Mutations in a nanobody designed against RsfS

An aspartate near the end of a helix, flanked by a valine and a phenylalanine, marks the binding site on the ribosomal silencing factor RsfS from Membranihabitans. All structures here are models, and whether binding rises or falls is a computed prediction that no experiment has checked.

Target sequence: MQAKLREKVEYQREELNNFIVDSLQDSKAKDIVKFDLRNLQTPPTDFFIICEADSVTHVKAIAEHVEKDLKVDFHLLPANTDGKNNATWIALDYFTTIVHVFLRETREFYNLEGLWRDAAITEYDNE

Starting nanobody: QVQLVESGGGSVQAGGSLRLSCAASGKISDDYTMGWFRQAPGKEREGVAALLKRTGKTYYADSVKGRFTVSLDNAKNTVYLQMNSLKPEDTALYYCAALESYIEWLRGGGDLGYWGQGTQVTVSA

Here is the predicted structure of the unmutated complex.
Amino acid sequence: MQAKLREKVEYQREELNNFIVDSLQDSKAKDIVKFDLRNLQTPPTDFFIICEADSVTHVKAIAEHVEKDLKVDFHLLPANTDGKNNATWIALDYFTTIVHVFLRETREFYNLEGLWRDAAITEYDNE
Amino acid sequence: QVQLVESGGGSVQAGGSLRLSCAASGKISDDYTMGWFRQAPGKEREGVAALLKRTGKTYYADSVKGRFTVSLDNAKNTVYLQMNSLKPEDTALYYCAALESYIEWLRGGGDLGYWGQGTQVTVSA
């Protein structure tokens, strides 16, 4: 029972994460990386998906694109969003996955990759 | 009220190709997902291909990826499934559906949306 339920949940998370990555690629987000945090001690969530853009305007557009895609095609609204006013770093909280959209220099400054370096990492092509 | 009518099914030898058509009798919202499903005797219905009308994005079951292509002709209000390199395992009754969202296709279709009556595809060895 537990193993079978666990497999079903992981499959659903994989499909959500794949859809988010597709949405980020469609909006021309760059350097998309997924962090699997599940095996870390006291993780804040199951996954981070992190990407960047060259301007605040593009950061906002990426976040809006992802929100619309998930709302229409996944019937999913974020539990919380942060950073939309300044838009140097927008976070979209989708429960099992937090999407981080950064202005490039802000991503370099906060270095979430370094902070969470023990996570399993998947890198995606820029498309 | 929208009706979906499938056509293009038939018998073909392994390695052959078929193109299924799904004509809609009325307007389907651009927020909808056009989906293809199949059901072989004694098996559960499974999603084969999906096309998101709003974005044009397409998704496929792993068992058909690279062999099948879903497309939409908006002018004819018709969805197609091009099936290449057919295998005996592809033998099934194929259904077209217009679903409220992509998540419904991922979950096997559900009760919402519009469904066709199905068209039989038979692939002989």
């Amino acid at each position: 029972m537990q193993a079978k339920l666990r497999e079903k949940v992981e499959y659903q998370r994989e499909e959500l994460n794949n859809f988010i990555v597709d949405s980020l690629q469609d909006s021309k987000a760059k350097d998309i990386v997924k962090f699997d945090l599940r095996n870390l001690q006291t993780p804040p969530t199951d996954f981070f998906i992190i990407c960047e853009a060259d301007s605040v305007t593009h950061v906002k557009a990426i976040a809006e694109h992802v929100e619309k895609d998930l709302k229409v095609d996944f019937h999913l609204l974020p539990a919380n969003t942060d950073g939309k006013n300044n838009a140097t770093w927008i976070a979209l909280d989708y429960f099992t996955t937090i999407v981080h959209v950064f202005l490039r220099e802000t991503r370099e400054f906060y270095n979430l990759e370094g902070l969470w370096r023990d996570a399993a990492i998947t890198e995606y092509d820029n498309e | 009220q929208v009706q979906l009518v499938e056509s293009g099914g038939g018998s073909v030898q392994a390695g052959g190709s078929l193109r299924l058509s799904c004509a809609a009798s009325g307007k389907i919202s651009d927020d909808y997902t056009m989906g293809w499903f199949r059901q072989a005797p004694g098996k559960e219905r499974e999603g084969v291909a999906a096309l998101l009308k709003r974005t044009g994005k397409t998704y496929y079951a792993d068992s058909v990826k690279g062999r099948f292509t879903v497309s939409l002709d908006n002018a004819k209000n018709t969805v197609y499934l091009q099936m290449n390199s057919l295998k005996p395992e592809d033998t099934a009754l194929y259904y077209c559906a217009a679903l409220e969202s992509y998540i419904e296709w991922l979950r096997g279709g559900g009760d919402l949306g519009y469904w066709g009556q199905g068209t039989q595809v038979t692939v002989s060895a």

Numbering is sequential along each chain, without an antibody scheme. The aspartate is target Asp73, and the binder approaches it mainly with CDR2 (around positions 52–59) and CDR3 (from about position 100). Each trial mutates the running best, initially the starting nanobody.

1. R54S replaces a CDR2 arginine that forms salt bridges with target Asp69 and Asp73 and lies against Val72 and the like-charged Lys68. The variant ranks far worse and has no reliable pose. Serine is short and neutral, so it probably leaves those carboxylates without their partner.

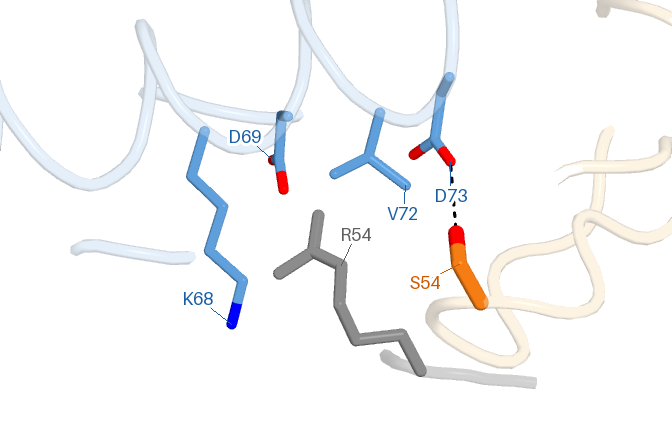
R54S near target Lys68, Asp69, Val72 and Asp73, with the old side chain gray, the new one orange and target residues blue. Each close-up shows one of several predicted models, with close polar atoms joined by dashes; the text follows the consensus of the predictions, so the two can differ.

2. D31E, R54K, E100G and Y102R are made together. In CDR1, Asp31 touches target Val72, while Arg54 bridges the aspartates. In CDR3, Glu100 grazes target Val72 and His75, and Tyr102 contacts target Phe19, Asp73 and Phe74, with a main-chain hydrogen bond to Asp73. Computed binding drops sharply and the pose becomes uncertain. Losing the aromatic ring or the arginine could each contribute.

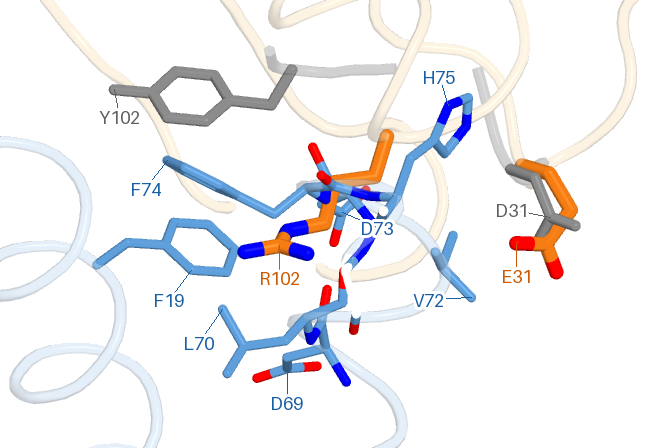
Y102R and D31E with target Phe19, Val72, Asp73 and Phe74.

3. L52N, Y59K, S101N and I103F span both main loops. Leu52 touches target Phe19 and Asp73; Tyr59 touches target Phe19 and hydrogen-bonds to Asp22. Ser101 meets target Asp73 and His75, and Ile103 rests on target Phe74 while pairing backbones with Asp73. The set is predicted to be severely damaging. No dependable pose remains, and no single mutation can be blamed.

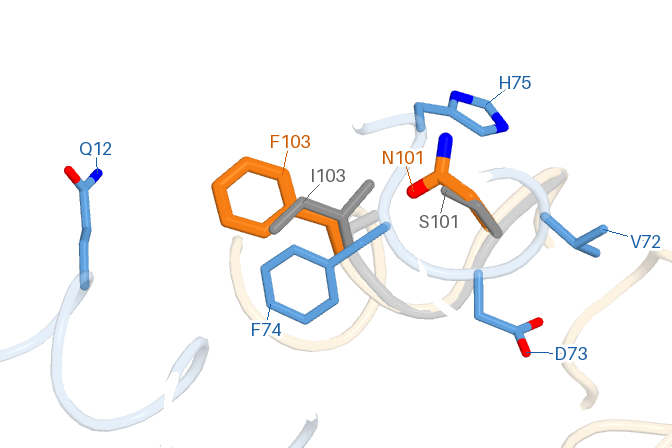
S101N and I103F with target Asp73, Phe74 and His75.

4. L52F alone alters the leucine beside target Phe19 and Asp73. It ranks far lower, without a settled pose. A broad, rigid ring may fit poorly here, and it offers the carboxylate no polar partner.

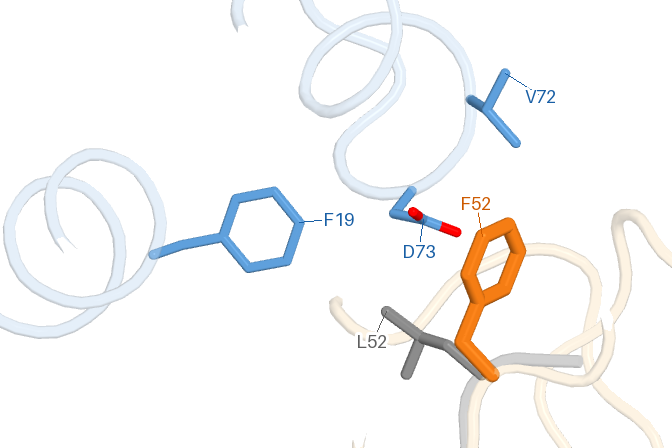
L52F with target Phe19, Val72 and Asp73.

5. R54E and Y59N change the binder's partners for target Asp69 and Asp73 and for target Phe19 and Asp22, respectively. The pair underperforms badly in silico and cannot be placed reliably. Glutamate would likely repel the aspartates, and asparagine may be too short to replace tyrosine.

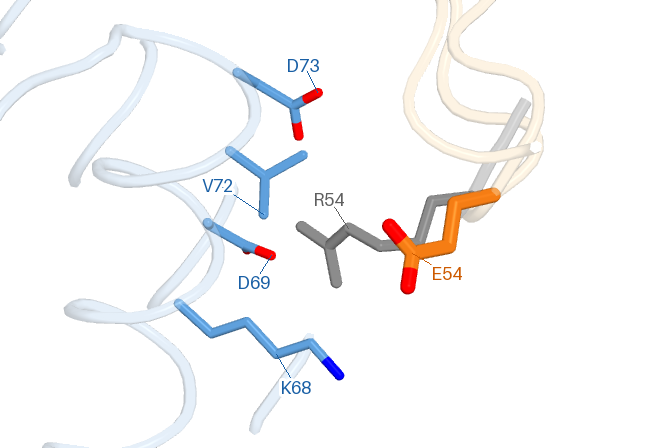
R54E with target Lys68, Asp69, Val72 and Asp73.

6. R54K and K57R exchange basic residues in CDR2, where Arg54 pairs with target Asp69 and Asp73, and Lys57 touches target Asp22 and forms a salt bridge with Asp26. Computed binding falls steeply, leaving the pose undefined. Charge is conserved, so side-chain geometry probably matters in at least one position.

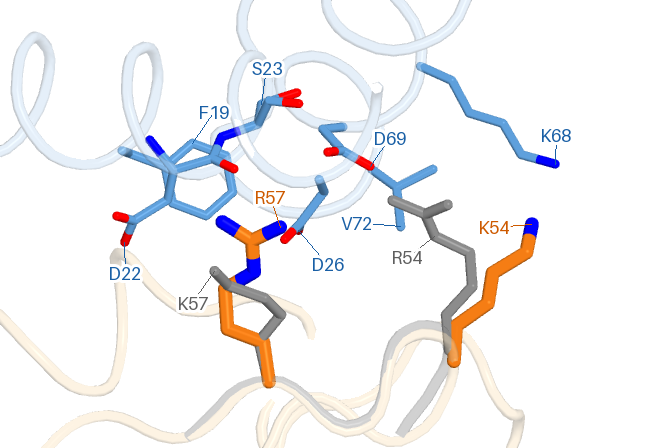
K57R and R54K with target Asp22, Asp26, Lys68 and Asp69.

7. K57H and Y59R replace the lysine paired with target Asp26 and the tyrosine bonded to target Asp22. This variant ranks far worse, with no trustworthy pose. Histidine is short and mostly neutral, and arginine at 59 may not make up for the lost charge or ring.

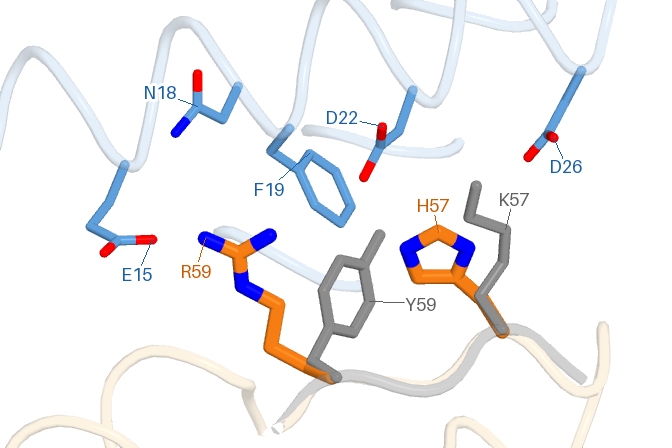
Y59R and K57H with target Phe19, Asp22 and Asp26.

8. Y102V removes the ring lying against target Phe19, Asp73 and Phe74. The mutation is predicted to be highly damaging, and no clear pose emerges. Valine probably covers too little of this aromatic patch.

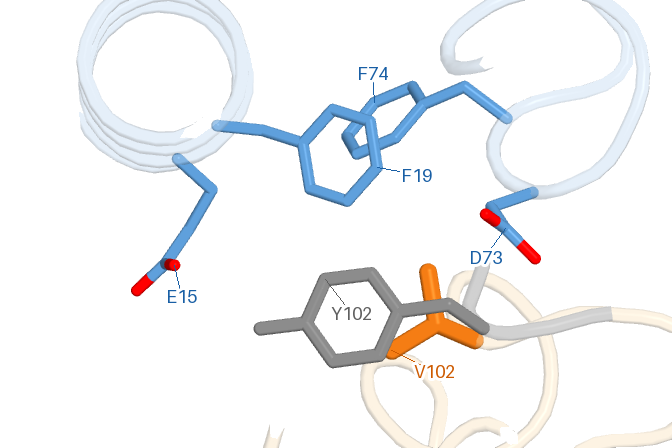
Y102V with target Glu15, Phe19, Asp73 and Phe74.

9. T33Y, K57R, S101G and Y102F involve all three CDRs. Thr33 only brushes target Asp73, Lys57 pairs with target Asp26, Ser101 meets target Asp73 and His75, and Tyr102 covers the target phenylalanines. The combination ranks far lower and its pose is unreliable. Bulk at 33 or a loop loosened by glycine could be responsible, though neither is isolated.

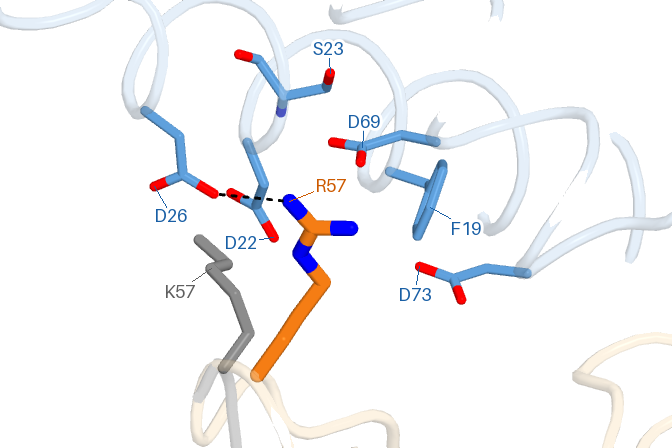
K57R with target Asp22, Asp26, Asp69 and Asp73.

10. L52M, R54S, K57T and S101L alter the leucine beside target Phe19, the basic residues facing target Asp26, Asp69 and Asp73, and the serine beside target His75. Computed binding goes far down, with no convincing pose. R54S, strongly unfavorable alone, may be explanation enough.

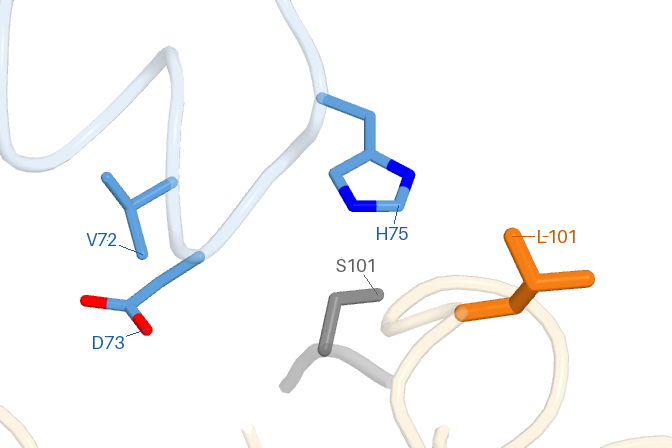
S101L with target Val72, Asp73 and His75.

11. I103L and R107N both lie in CDR3. Ile103 contacts target Phe74 and the Asp73 backbone, whereas Arg107 has no lasting contact. The pair ranks better and becomes the running best. Leu103 keeps the same interactions, and Asn107 just reaches target Gln12. These contacts do not explain the gain or show which mutation provides it.

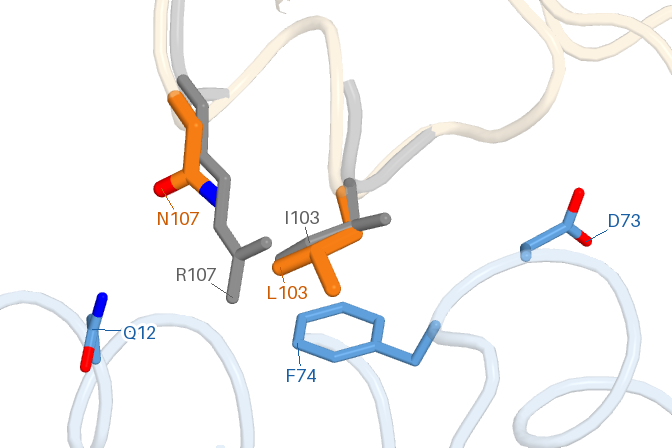
I103L and R107N with target Gln12, Asp73 and Phe74.

12. K57R alone changes the lysine that touches target Asp22 and pairs with Asp26. It is predicted to be advantageous and is carried forward. Arg57 keeps the Asp26 salt bridge and adds one to target Asp69, probably because its longer, forked side chain can span neighboring carboxylates. Binder Tyr59 now also leans on target Asp22, and the Tyr102 backbone bonds to target Asp73 in a different way. The losses in trials 6 and 9 thus likely arose from the accompanying mutations, implicating R54K in trial 6.

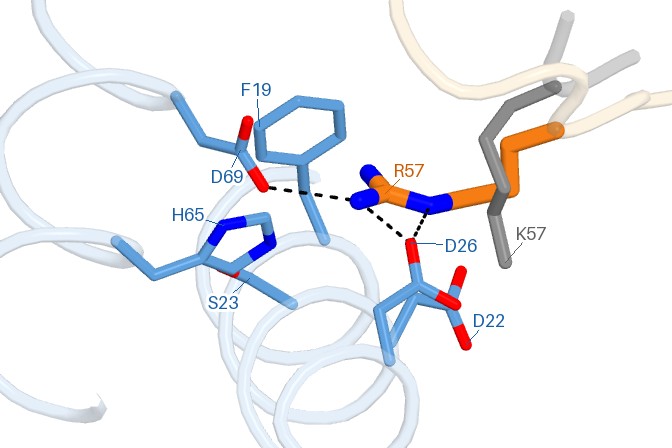
K57R with target Asp22, Asp26, His65 and Asp69.

13. L52R, T55I, Y102F and E104R come together. Leu52 touches target Phe19 and Asp73, Thr55 skims target Asp26 and Asp69, Tyr102 contacts target Phe19, Asp73 and Phe74, and Glu104 has no steady partner. The variant outperforms the running best in silico and replaces it. Arg52 stays against target Phe19 and forms salt bridges with Asp69 and Asp73. Ile55 meets target Asp26, Arg104 reaches target Val9, and Phe102 keeps target Phe19 and Asp73 but loses Phe74. Binder Arg57 shifts from target Asp69 to the side chain and backbone of Asp22, while Tyr59 loses its packing against target Phe19 and Asp22. Added positive charge plausibly suits this acidic surface, but the credit is shared.

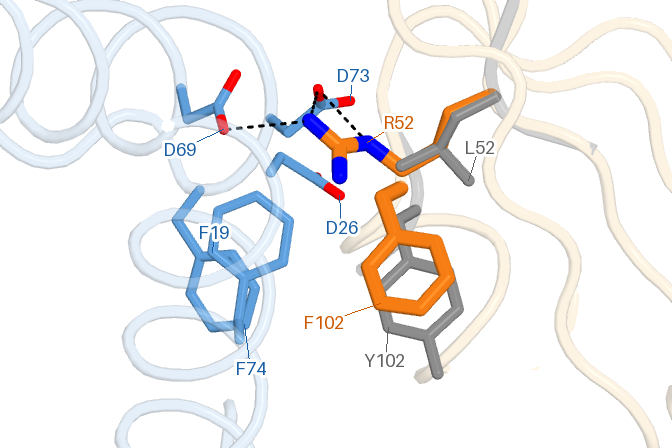
Y102F and L52R with target Phe19, Asp69, Asp73 and Phe74.

14. R52S, R57F, Y59R and L103I follow. Arg52 pairs with target Asp69 and Asp73, and Arg57 with target Asp22, Asp26 and now Glu127. Tyr59 bonds to target Asp22, and Leu103 lies against target Val9, Tyr11 and Phe74. The set ranks far worse and lacks a credible pose. Removing the arginines' salt bridges is a likely, though unisolated, cause.

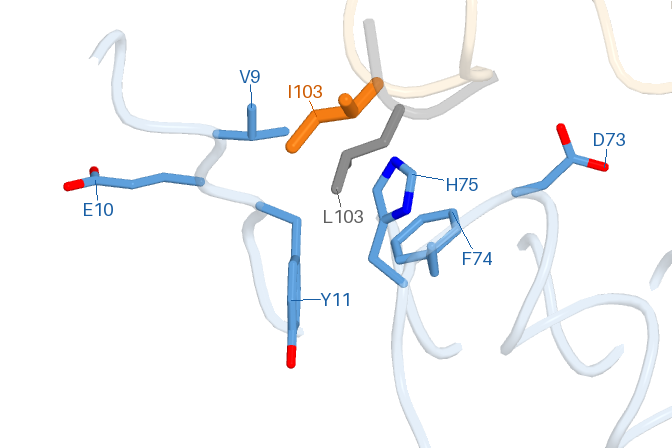
L103I with target Val9, Tyr11, Asp73 and Phe74.

15. S101D replaces a serine that touches target Asp73 and hydrogen-bonds to His75. It is predicted to be tolerated, ranking about level, and is not adopted. Asp101 makes the same contacts, suggesting that either small polar side chain can serve.

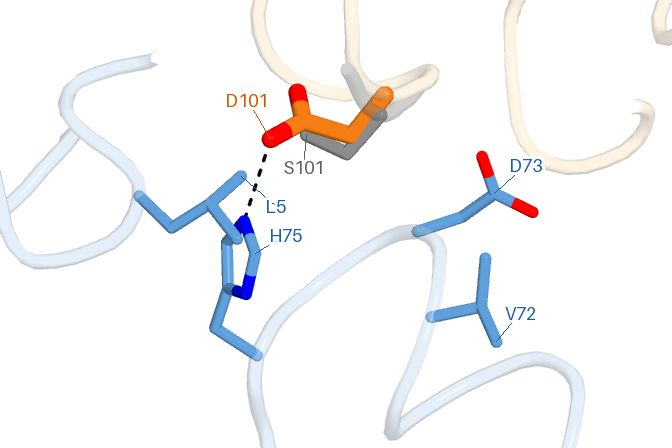
S101D with target Val72, Asp73 and His75.

16. R57K reverts the arginine that engages target Asp22, Asp26 and Glu127. Computed binding goes down sharply. Lys57 retains the aspartate salt bridges but loses Glu127 and the hydrogen bond to the Asp22 backbone, while binder Arg52 settles against target Asp73. As in trial 12, arginine's reach and extra hydrogen-bond donors seem to matter beyond charge.

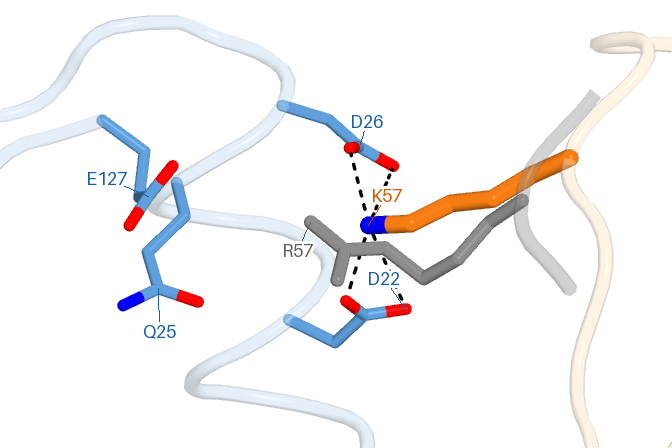
R57K with target Asp22, Gln25, Asp26 and Glu127.

17. L112S changes a CDR3 leucine with no persistent target contact. The ranking is essentially unchanged, and the running best stands. Ser112 likewise stays clear of the target, which probably explains the neutral result.

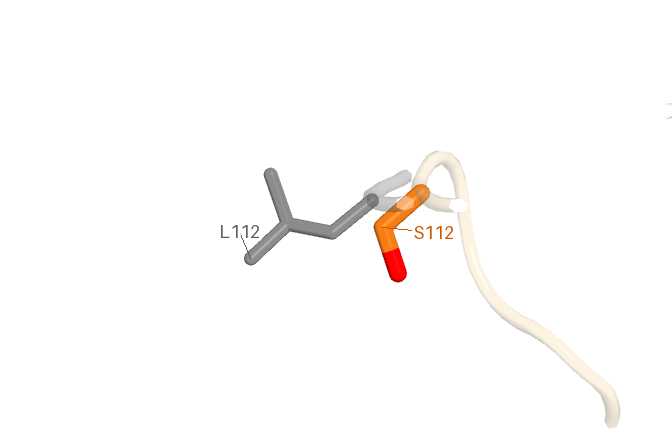
L112S, with no target residue close enough to be drawn.

The overall best is the design from trial 13, carrying L52R, T55I, K57R, Y102F, I103L, E104R and R107N. It ranks far above the start, and its interface is modelled with confidence.

Final nanobody: QVQLVESGGGSVQAGGSLRLSCAASGKISDDYTMGWFRQAPGKEREGVAALRKRIGRTYYADSVKGRFTVSLDNAKNTVYLQMNSLKPEDTALYYCAALESFLRWLNGGGDLGYWGQGTQVTVSA

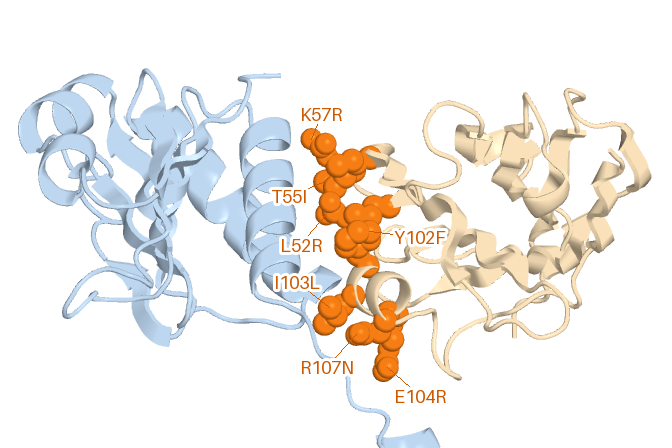
The final complex, with the target pale blue, the binder pale orange and side chains that differ from the start as orange spheres.

The predictions favor a binder that meets this target's acidic helices with arginines in CDR2. Arg52 and Arg54 face target Asp69 and Asp73, and Arg57 faces target Asp22, Asp26 and Glu127. The evidence is direct at 54 and 57, while Arg52 arrived in a group. Tyr59 hydrogen-bonds to target Asp22, and every variant replacing it ranks far lower, though none does so alone.

In CDR3, the models favor an aromatic ring at 102 against target Phe19, and leucines at 103 and 106 against target Phe74, with the backbone of 102 and 103 bonded to target Asp73. Position 101 accepts serine or aspartate beside target His75. The predictions argue against replacing Arg54 or Arg57, even with lysine, and against phenylalanine at 52 or valine at 102.